# Nanobody variants against a Pseudomonas carrier domain-containing protein

Target, carrier domain-containing protein from Pseudomonas: MEDTVLKLIEEAMEAGEGTLSKEQSLDWDSIAVLTFMSLANERLDKNLSANRLNACKSVDDVIGLVTES

Starting nanobody (VHH), numbered sequentially along the chain shown: DVQLVESGGGLVQAGGSLRLSCAASGFPISLDFFYWGRQAPGKGREWVSGIGPDGSKTAYASSVKGRFTISRDNAKNTLYLQMNNLKPEDTALYYCVKISLDPSYDSSLGVDHFYWGQGTQVTVSS

Predicted complex (target, then binder):
Amino acid sequence: MEDTVLKLIEEAMEAGEGTLSKEQSLDWDSIAVLTFMSLANERLDKNLSANRLNACKSVDDVIGLVTES
Amino acid sequence: DVQLVESGGGLVQAGGSLRLSCAASGFPISLDFFYWGRQAPGKGREWVSGIGPDGSKTAYASSVKGRFTISRDNAKNTLYLQMNNLKPEDTALYYCVKISLDPSYDSSLGVDHFYWGQGTQVTVSS
């Protein structure tokens, strides 16, 4: 699950495969957040909150958000 | 109430082009997030392209980048997906999705408002 979520974050940010780590701080814009929400809905069947995603400060925060729901 | 209606699908030969439309009614589409998704028979849904509210920022799945172009016409309350160089792998039901991020919406389950169209079929023959 963690590797799957990491890959979706990389896809949403167009960051290239293998370029992010779990501890890395996130600096992503609204289109990247929207894209990740869309990917999580489509591929993981997870309905995530944009407000909570915008509050995430690291890749680990996003992984935690996805796995708790 | 918001309604999204897709059109422009059809049967086309590989290498051909189609332009999909997603007509919105009930509310202006300004400042909202939209994306196109697709689903082939017997397969999971696939995210295709999105367009955001901070101008003309766009994003594409790697499988369609360079071939598909998302755009919007706020005066007509319509989104478009221009699909060029179509391949049999692009065969799917294409649907548009609006994501409403209005902070005044209360989602006690932590879910924003999603609105789906019913989709328009695209079939690419080899």

All structures and outcomes here are computed predictions of binding; none was measured in an assay.

1. The first variant carried Ser108Asp, a substitution in CDR3. Ser108 had no steady contact with the target in the starting design, the first parent. Binding was predicted to be about unchanged, so the parent was kept. Asp108 found no steady partner either, which probably explains why adding a negative charge here made little difference.

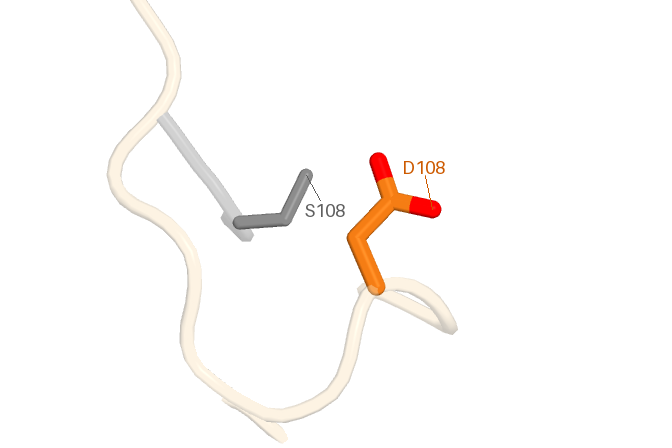
Close-up of Ser108Asp, with the old side chain gray, the new one orange and the target's residues blue; no target residue is close enough to be drawn. Only one of the repeated predictions is pictured each time, with dashes for its possible hydrogen bonds; a bond that most other predictions lack is treated as absent in the text.

2. The next variant combined Phe33Tyr/Gly52Leu/Phe114Tyr, in CDR1, CDR2 and CDR3. In the parent, Phe33 packed against target Ser30 and Leu34, Gly52 only grazed target Ile31, and Phe114 lay against target Met37. The variant was predicted to strengthen binding by a large margin and became the new parent. Tyr33 kept Leu34 and added a hydrogen bond to Ser38. Leu52 packed against Ser30 and Ile31, while Tyr114 contacted Asn41 and Asn47 and hydrogen-bonded to the backbone of Leu48. The likely gain is a mix of added greasy surface and new polar contacts, though the three shares can't be separated.

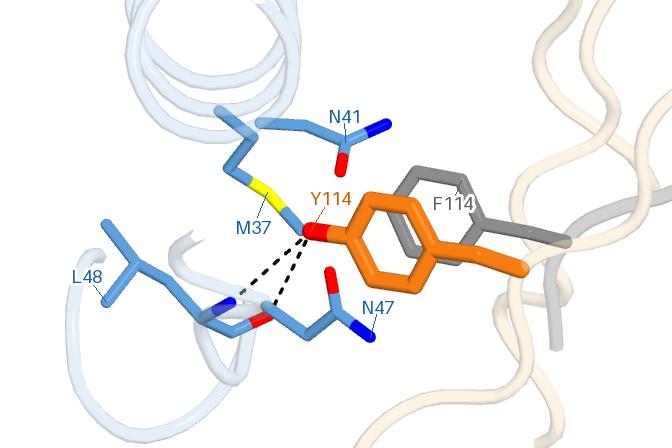
Close-up of Phe114Tyr with target residues Met37, Asn41, Asn47 and Leu48.

3. Tyr33Phe/Ser56Gly/Tyr114Phe came next. Tyr33 had been hydrogen-bonded to target Ser38 and packed on Leu34; Tyr114 had been hydrogen-bonded to the backbone of Leu48 and packed on Asn41 and Asn47. Ser56, in CDR2, had no steady contact. This variant was predicted to weaken binding, and the parent stayed. Phe33 packed on Ile31 and Leu34, and Phe114 on Met37, Asn41 and Asn47, so nonpolar contact was not lacking. What disappeared was both tyrosine hydrogen bonds, which is the probable cause, although Ser56Gly changed at the same time.

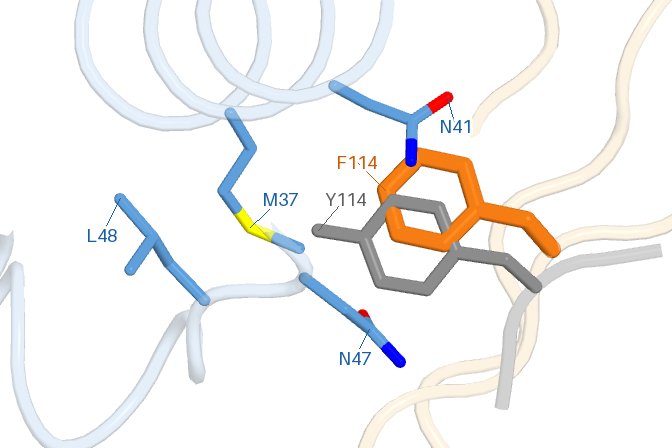
Close-up of Tyr114Phe with target residues Met37, Asn41, Asn47 and Leu48.

4. Another variant joined Tyr33Phe/Leu52Ser/Tyr114Phe. The two tyrosines made the contacts just described, and Leu52 rested on target Ser30 and Ile31. Binding was predicted to weaken greatly, and the parent was retained. Both tyrosine hydrogen bonds were lost again. Ser52 hardly reached Ile31, and the neighboring Ala59 lost its own contact with that residue. A small polar side chain probably suits this nonpolar spot poorly, but the variant does not isolate position 52.

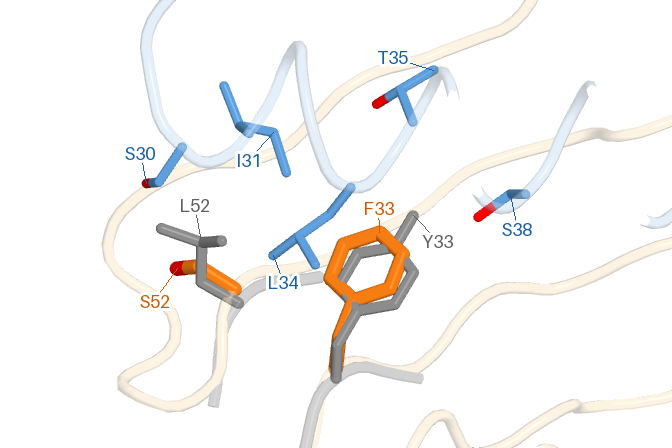
Close-up of Tyr33Phe and Leu52Ser with target residues Ser30, Ile31, Leu34, Thr35 and Ser38.

5. Val111Pro was a single substitution in CDR3. Val111 had no steady contact with the target in the parent. The variant was predicted to strengthen binding, and it replaced the parent. Pro111 packed against target Asn47 and Leu48, and the adjacent Asp112 gained a backbone-to-backbone hydrogen bond with Leu48. The extra contact along this target loop likely accounts for the improvement.

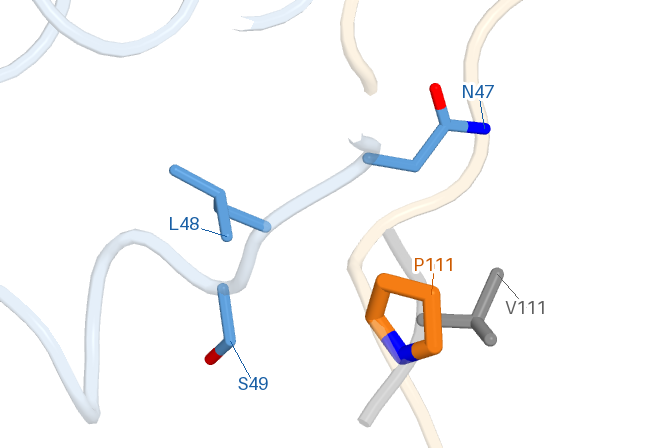
Close-up of Val111Pro with target residues Asn47, Leu48 and Ser49.

6. Leu101Phe/Gly110Ala/Asp112Glu altered three CDR3 positions. Leu101 packed on target Leu34, and Gly110 lay at the edge of Ser49. Asp112 shared a backbone-to-backbone hydrogen bond with Leu48, packed on Ser49, and used its side chain to hydrogen-bond to the backbone of Ala50. The prediction was weaker binding, so the parent was unchanged. Glu112 kept those contacts and added Met37, but Phe101 mostly lost Leu34, Pro111 lost Leu48, and Tyr114 lost its hydrogen bond to the Leu48 backbone. New contacts from Ser108 and Leu109 did not make up the difference. The larger side chains may have disturbed the loop; this variant can't say which one mattered.

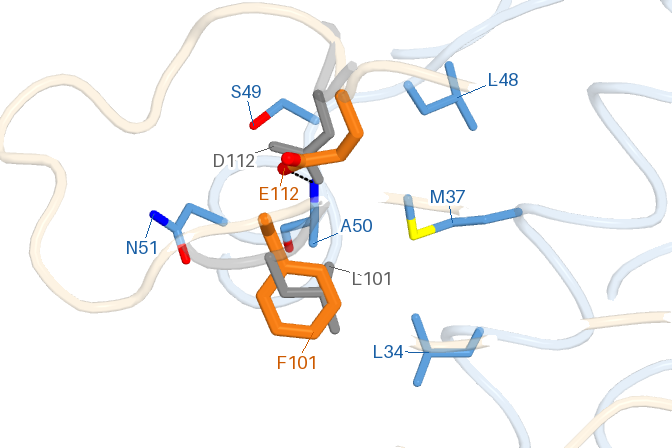
Close-up of Asp112Glu and Leu101Phe with target residues Leu34, Met37, Leu48, Ser49, Ala50 and Asn51.

7. In Leu101Phe/Leu109Gly/Gly110Ala, Leu101 again started from its contact with target Leu34, Leu109 had no steady contact, and Gly110 was only marginally near Ser49. Binding was predicted to weaken, and the parent carried on. Phe101 moved its packing to Ala50, Gly109 came just within reach of Arg52, and Ala110 was no better placed than glycine. Asp112 gained packing on Met37. The lost Leu101–Leu34 contact is a plausible contributor, but the effect is shared among three substitutions.

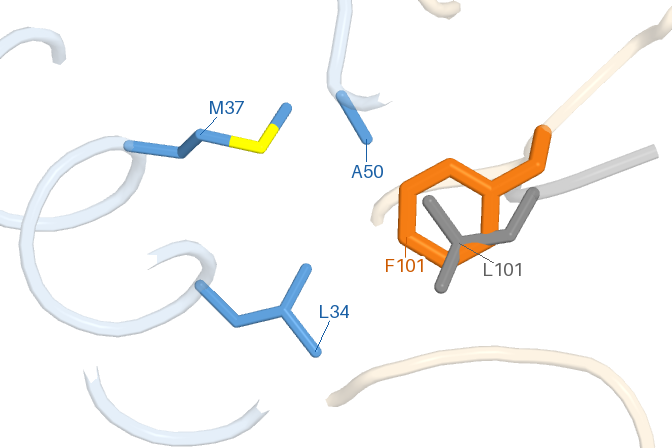
Close-up of Leu101Phe with target residues Leu34, Met37 and Ala50.

8. Leu101Phe was then tried alone, replacing the leucine that packed on target Leu34. This variant too was predicted to weaken binding, leaving the parent in place. Phe101 packed on Asn51 instead. A broad aromatic ring probably fits less well here than leucine, trading a nonpolar neighbor for a polar one.

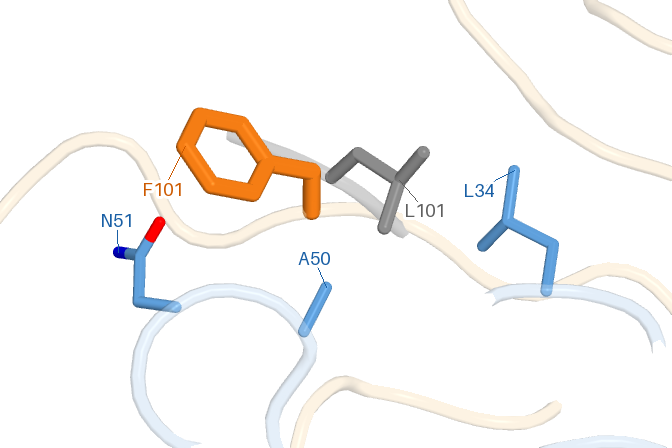
Close-up of Leu101Phe with target residues Leu34, Ala50 and Asn51.

9. Leu101Phe/Ser108Asp/Asp112Glu again worked within CDR3. The parent had Leu101 on target Leu34, Ser108 without a steady contact, and Asp112 bonded to Leu48 and Ala50 while packing on Ser49. Binding was predicted to weaken greatly; the parent was not replaced. Phe101 touched Leu34, Met37 and Ala50, Asp108 approached Ser49, Asn51 and Arg52 only loosely, and Glu112 kept the hydrogen bonds of Asp112. The one listed loss was Tyr114's hydrogen bond to the Leu48 backbone. That seems too little to explain so large a drop, and the contacts leave it unresolved.

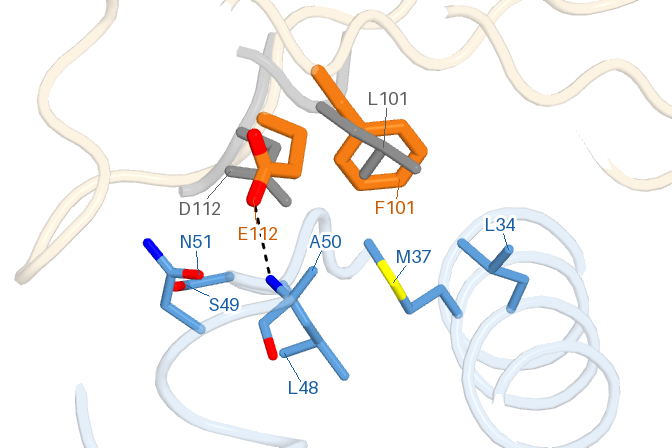
Close-up of Asp112Glu and Leu101Phe with target residues Leu34, Met37, Leu48, Ser49, Ala50 and Asn51.

10. Tyr35Phe/Val97Ala/Tyr114Met spanned CDR1 and CDR3. Tyr35 packed on target Ser38 and Glu42 and hydrogen-bonded to Asn41 and Glu42. Val97 only skirted Glu42. Tyr114 packed on Met37, Asn41 and Asn47 and hydrogen-bonded to the Leu48 backbone. A large predicted weakening followed, and the parent held. Phe35 kept only Ser38, Met114 kept only Asn41, and Ala97 touched nothing steadily. Binder Tyr33 lost its bond to Ser38, and binder Arg45 lost its bond to the Asn41 backbone and its salt bridge with target Asp45. Losing two tyrosine hydroxyls from a polar patch is a likely reason, with the individual shares unknown.

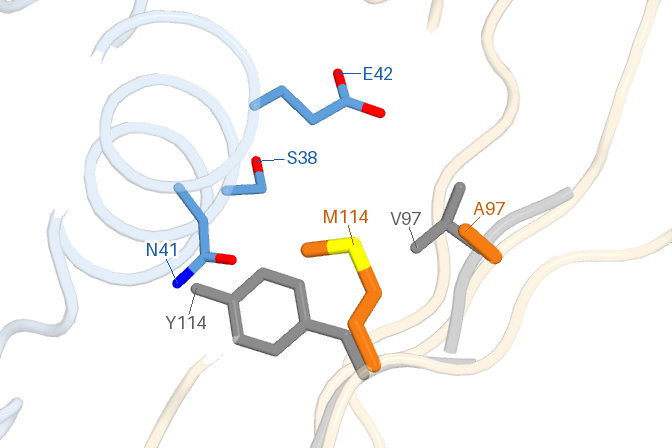
Close-up of Tyr114Met and Val97Ala, the old binder laid onto the new pose, with target residues Ser38, Asn41 and Glu42.

11. Asp112Glu was tested by itself. Asp112 had its backbone bond with target Leu48, its packing on Ser49 and its side-chain bond to the Ala50 backbone. The variant was predicted to weaken binding by a wide margin, and the parent remained. Glu112 had no steady contact, and Pro111 let go of Leu48. Since the negative charge was preserved, the longer side chain is the likelier problem.

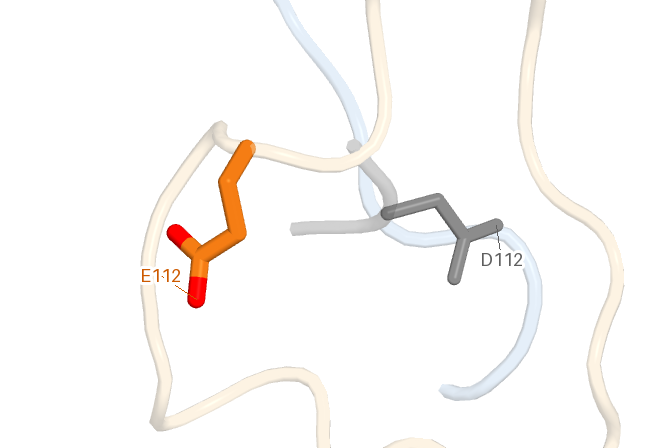
Close-up of Asp112Glu, the old binder laid onto the new pose; no target residue is close enough to be drawn.

12. Gly110Ala was another single CDR3 substitution, at a glycine that came only marginally near target Ser49. It was predicted to weaken binding, so the parent was kept. Ala110 sat at the same loose distance from Ser49, and no other contact changed. The contacts therefore do not explain the loss.

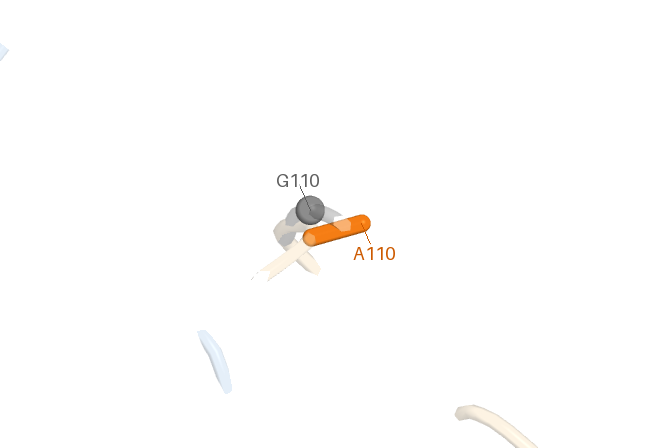
Close-up of Gly110Ala; no target residue is close enough to be drawn.

13. Ile99Val trimmed a CDR3 side chain that packed on target Met37. Binding was predicted to be far weaker, and the parent stood. Val99 still packed on Met37, but Pro111 lost its contact with Leu48. The smaller side chain may fill the space less well, though the size of the drop exceeds what the contacts show.

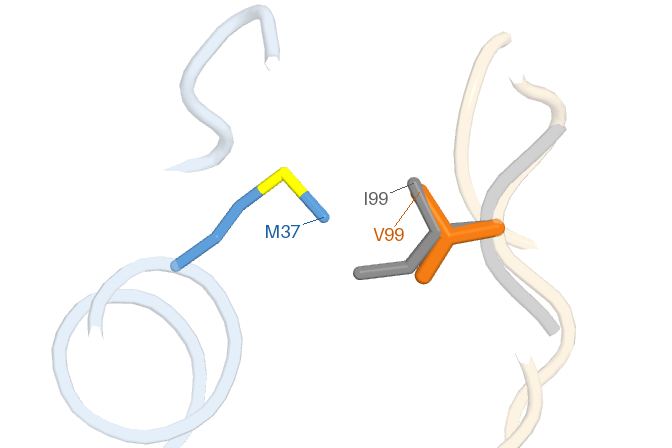
Close-up of Ile99Val with target residue Met37.

14. Asp112Pro replaced the aspartate that bonded to target Leu48 and the Ala50 backbone and packed on Ser49. This was predicted to weaken binding greatly, and the parent was retained. Pro112 packed on Asn47 and made a backbone hydrogen bond to it, while Pro111 lost Leu48. Proline has no polar side chain to replace aspartate's bond to Ala50, a probable part of the cost.

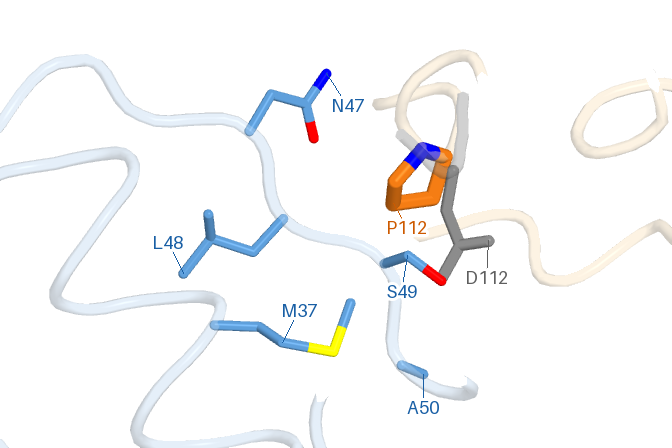
Close-up of Asp112Pro with target residues Met37, Asn47, Leu48, Ser49 and Ala50.

15. Tyr33Phe/Lys57Ala/Asp112Pro touched all three CDRs. Tyr33 was hydrogen-bonded to target Ser38 and packed on Leu34. Lys57, in CDR2, formed a salt bridge with target Asp29 and packed on Ile31, and Asp112 had its usual bonds to Leu48 and Ala50. Binding was predicted to weaken greatly, and the parent continued unchanged. Phe33 packed on Ile31 and Leu34, Ala57 kept Ile31 but not Asp29, and Pro112 packed on Met37 and Leu48 with a backbone bond to Asn47. New contacts from Trp47, Ile99 and Tyr114 did not offset the rest. Lost charge pairing and polar bonds probably both contributed, but Asp112Pro alone had already been severe.

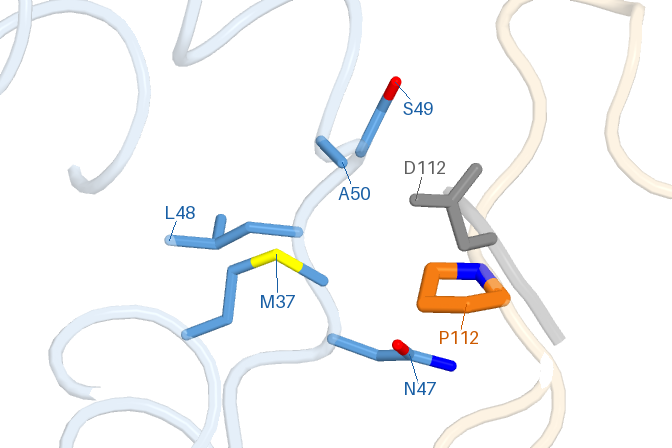
Close-up of Asp112Pro with target residues Met37, Asn47, Leu48, Ser49 and Ala50.

16. Gly50Asn enlarged a CDR2 residue that only brushed target Ile31. The variant was predicted to weaken binding, and the parent was not displaced. This happened even though Asn50 packed on Leu34 and hydrogen-bonded to Thr35 and Ser38. The added contacts do not explain the result; perhaps the extra bulk carried a cost they do not show.

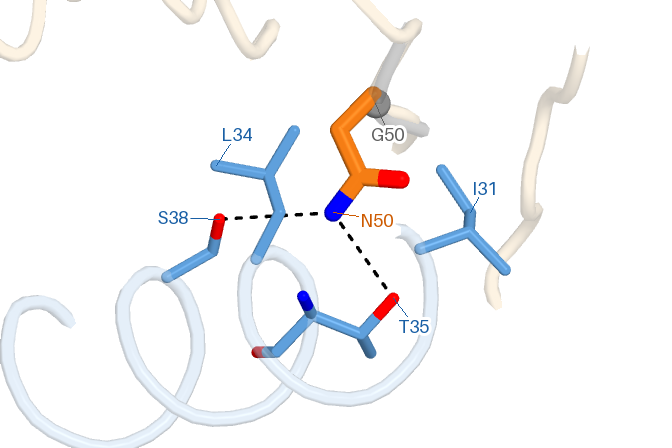
Close-up of Gly50Asn with target residues Ile31, Leu34, Thr35 and Ser38.

17. Asp112Gly removed the side chain that reached the backbone of target Ala50, at the residue also bonded to Leu48 and packed on Ser49. Weaker binding was predicted, and the parent stayed. Gly112 made no steady contact, and Pro111 lost Leu48. Binder Asp106 gained hydrogen bonds to Ser49 and to the backbones of Ala50 and Asn51, which may have recovered part of the lost polar contact.

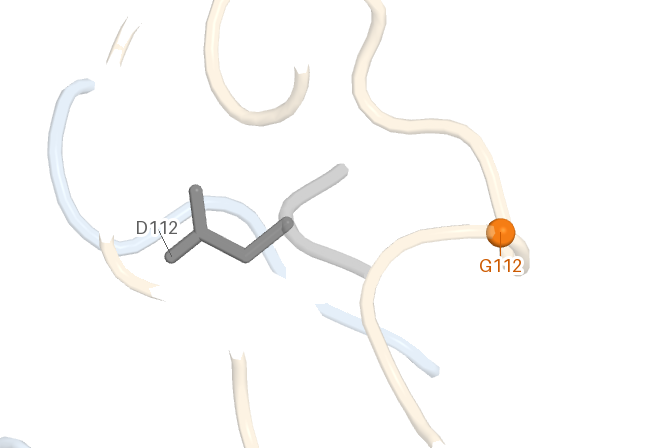
Close-up of Asp112Gly, the old binder laid onto the new pose; no target residue is close enough to be drawn.

18. Tyr35Pro replaced the CDR1 tyrosine that packed on target Ser38 and Glu42 and hydrogen-bonded to Asn41 and Glu42. Binding was predicted to weaken greatly, and the parent was kept. The model could not place this variant reliably, so its new contacts cannot be described. Proline lacks both the aromatic ring and the hydroxyl, which likely matters here.

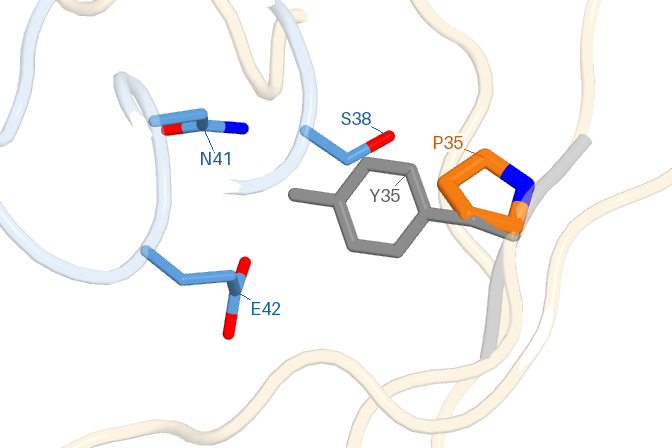
Close-up of Tyr35Pro, the variant laid onto the earlier design's pose, with target residues Ser38, Asn41 and Glu42.

19. Ser104Asp/Pro111Gly/Asp112Pro changed CDR3 again. Ser104 had no steady contact, Pro111 packed on target Asn47 and Leu48, and Asp112 held Leu48, Ser49 and Ala50. The variant was predicted to weaken binding greatly, and the parent was unchanged. Asp104 still touched nothing steadily, Gly111 barely met Asn47, and Pro112 packed on Met37 with a backbone bond to Asn47. Asp106 gained contacts with Ser49 and Ala50, but Tyr33, Tyr35 and Arg45 each lost a hydrogen bond. Losing the nonpolar surface of Pro111 and the polar side chain of Asp112 together is a reasonable explanation.

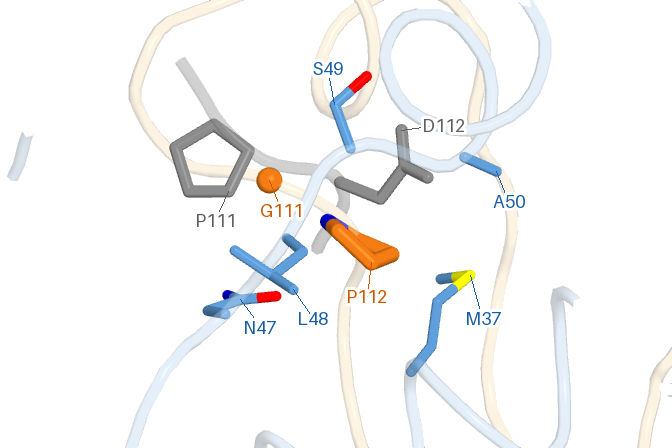
Close-up of Asp112Pro and Pro111Gly with target residues Met37, Asn47, Leu48, Ser49 and Ala50.

The best design overall was the parent set by Val111Pro, carrying Phe33Tyr/Gly52Leu/Val111Pro/Phe114Tyr relative to the start. It was predicted to bind far more strongly than the starting design.

Final nanobody: DVQLVESGGGLVQAGGSLRLSCAASGFPISLDYFYWGRQAPGKGREWVSGILPDGSKTAYASSVKGRFTISRDNAKNTLYLQMNNLKPEDTALYYCVKISLDPSYDSSLGPDHYYWGQGTQVTVSS

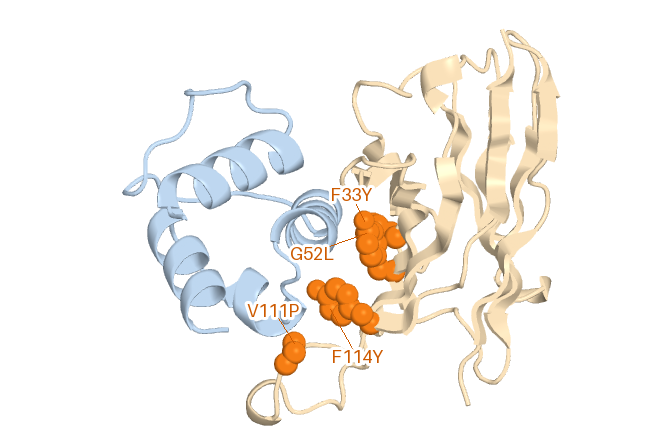
The whole final complex, target pale blue and binder pale orange, with the side chains that differ from the start as orange spheres.

## What this target wants from a binder

The predictions favor a binder that pairs nonpolar packing with well-placed polar groups. Tyrosine is favored at positions 33, 35 and 114, where it can pack and also hydrogen-bond around target Ser38, Asn41, Glu42 and Leu48. Position 35 has the clearest support, from the proline variant; the evidence at 33 and 114 comes only from combined substitutions.

Leucine at 52 suits target Ile31, although it was never tested alone. Leucine at 101 was favored over phenylalanine, and isoleucine at 99 over valine, so size matters in CDR3 as well as greasiness. Proline at 111 adds packing on target Asn47 and Leu48. Aspartate at 112 is the most demanding position: glutamate, proline and glycine were all predicted to be worse, so neither charge alone nor an empty space is enough.

Positive charge belongs opposite the target's acidic residues: binder Arg45 faces Glu42 and Asp45, Lys57 faces Asp29, and Lys65 faces Glu14. Only Lys57 was changed, and only in combination.

The predictions advise against enlarging Gly50 or Gly110, even where new contacts appear. Ser108 looked tolerant of aspartate in the starting design, but a position without contacts offers little to gain.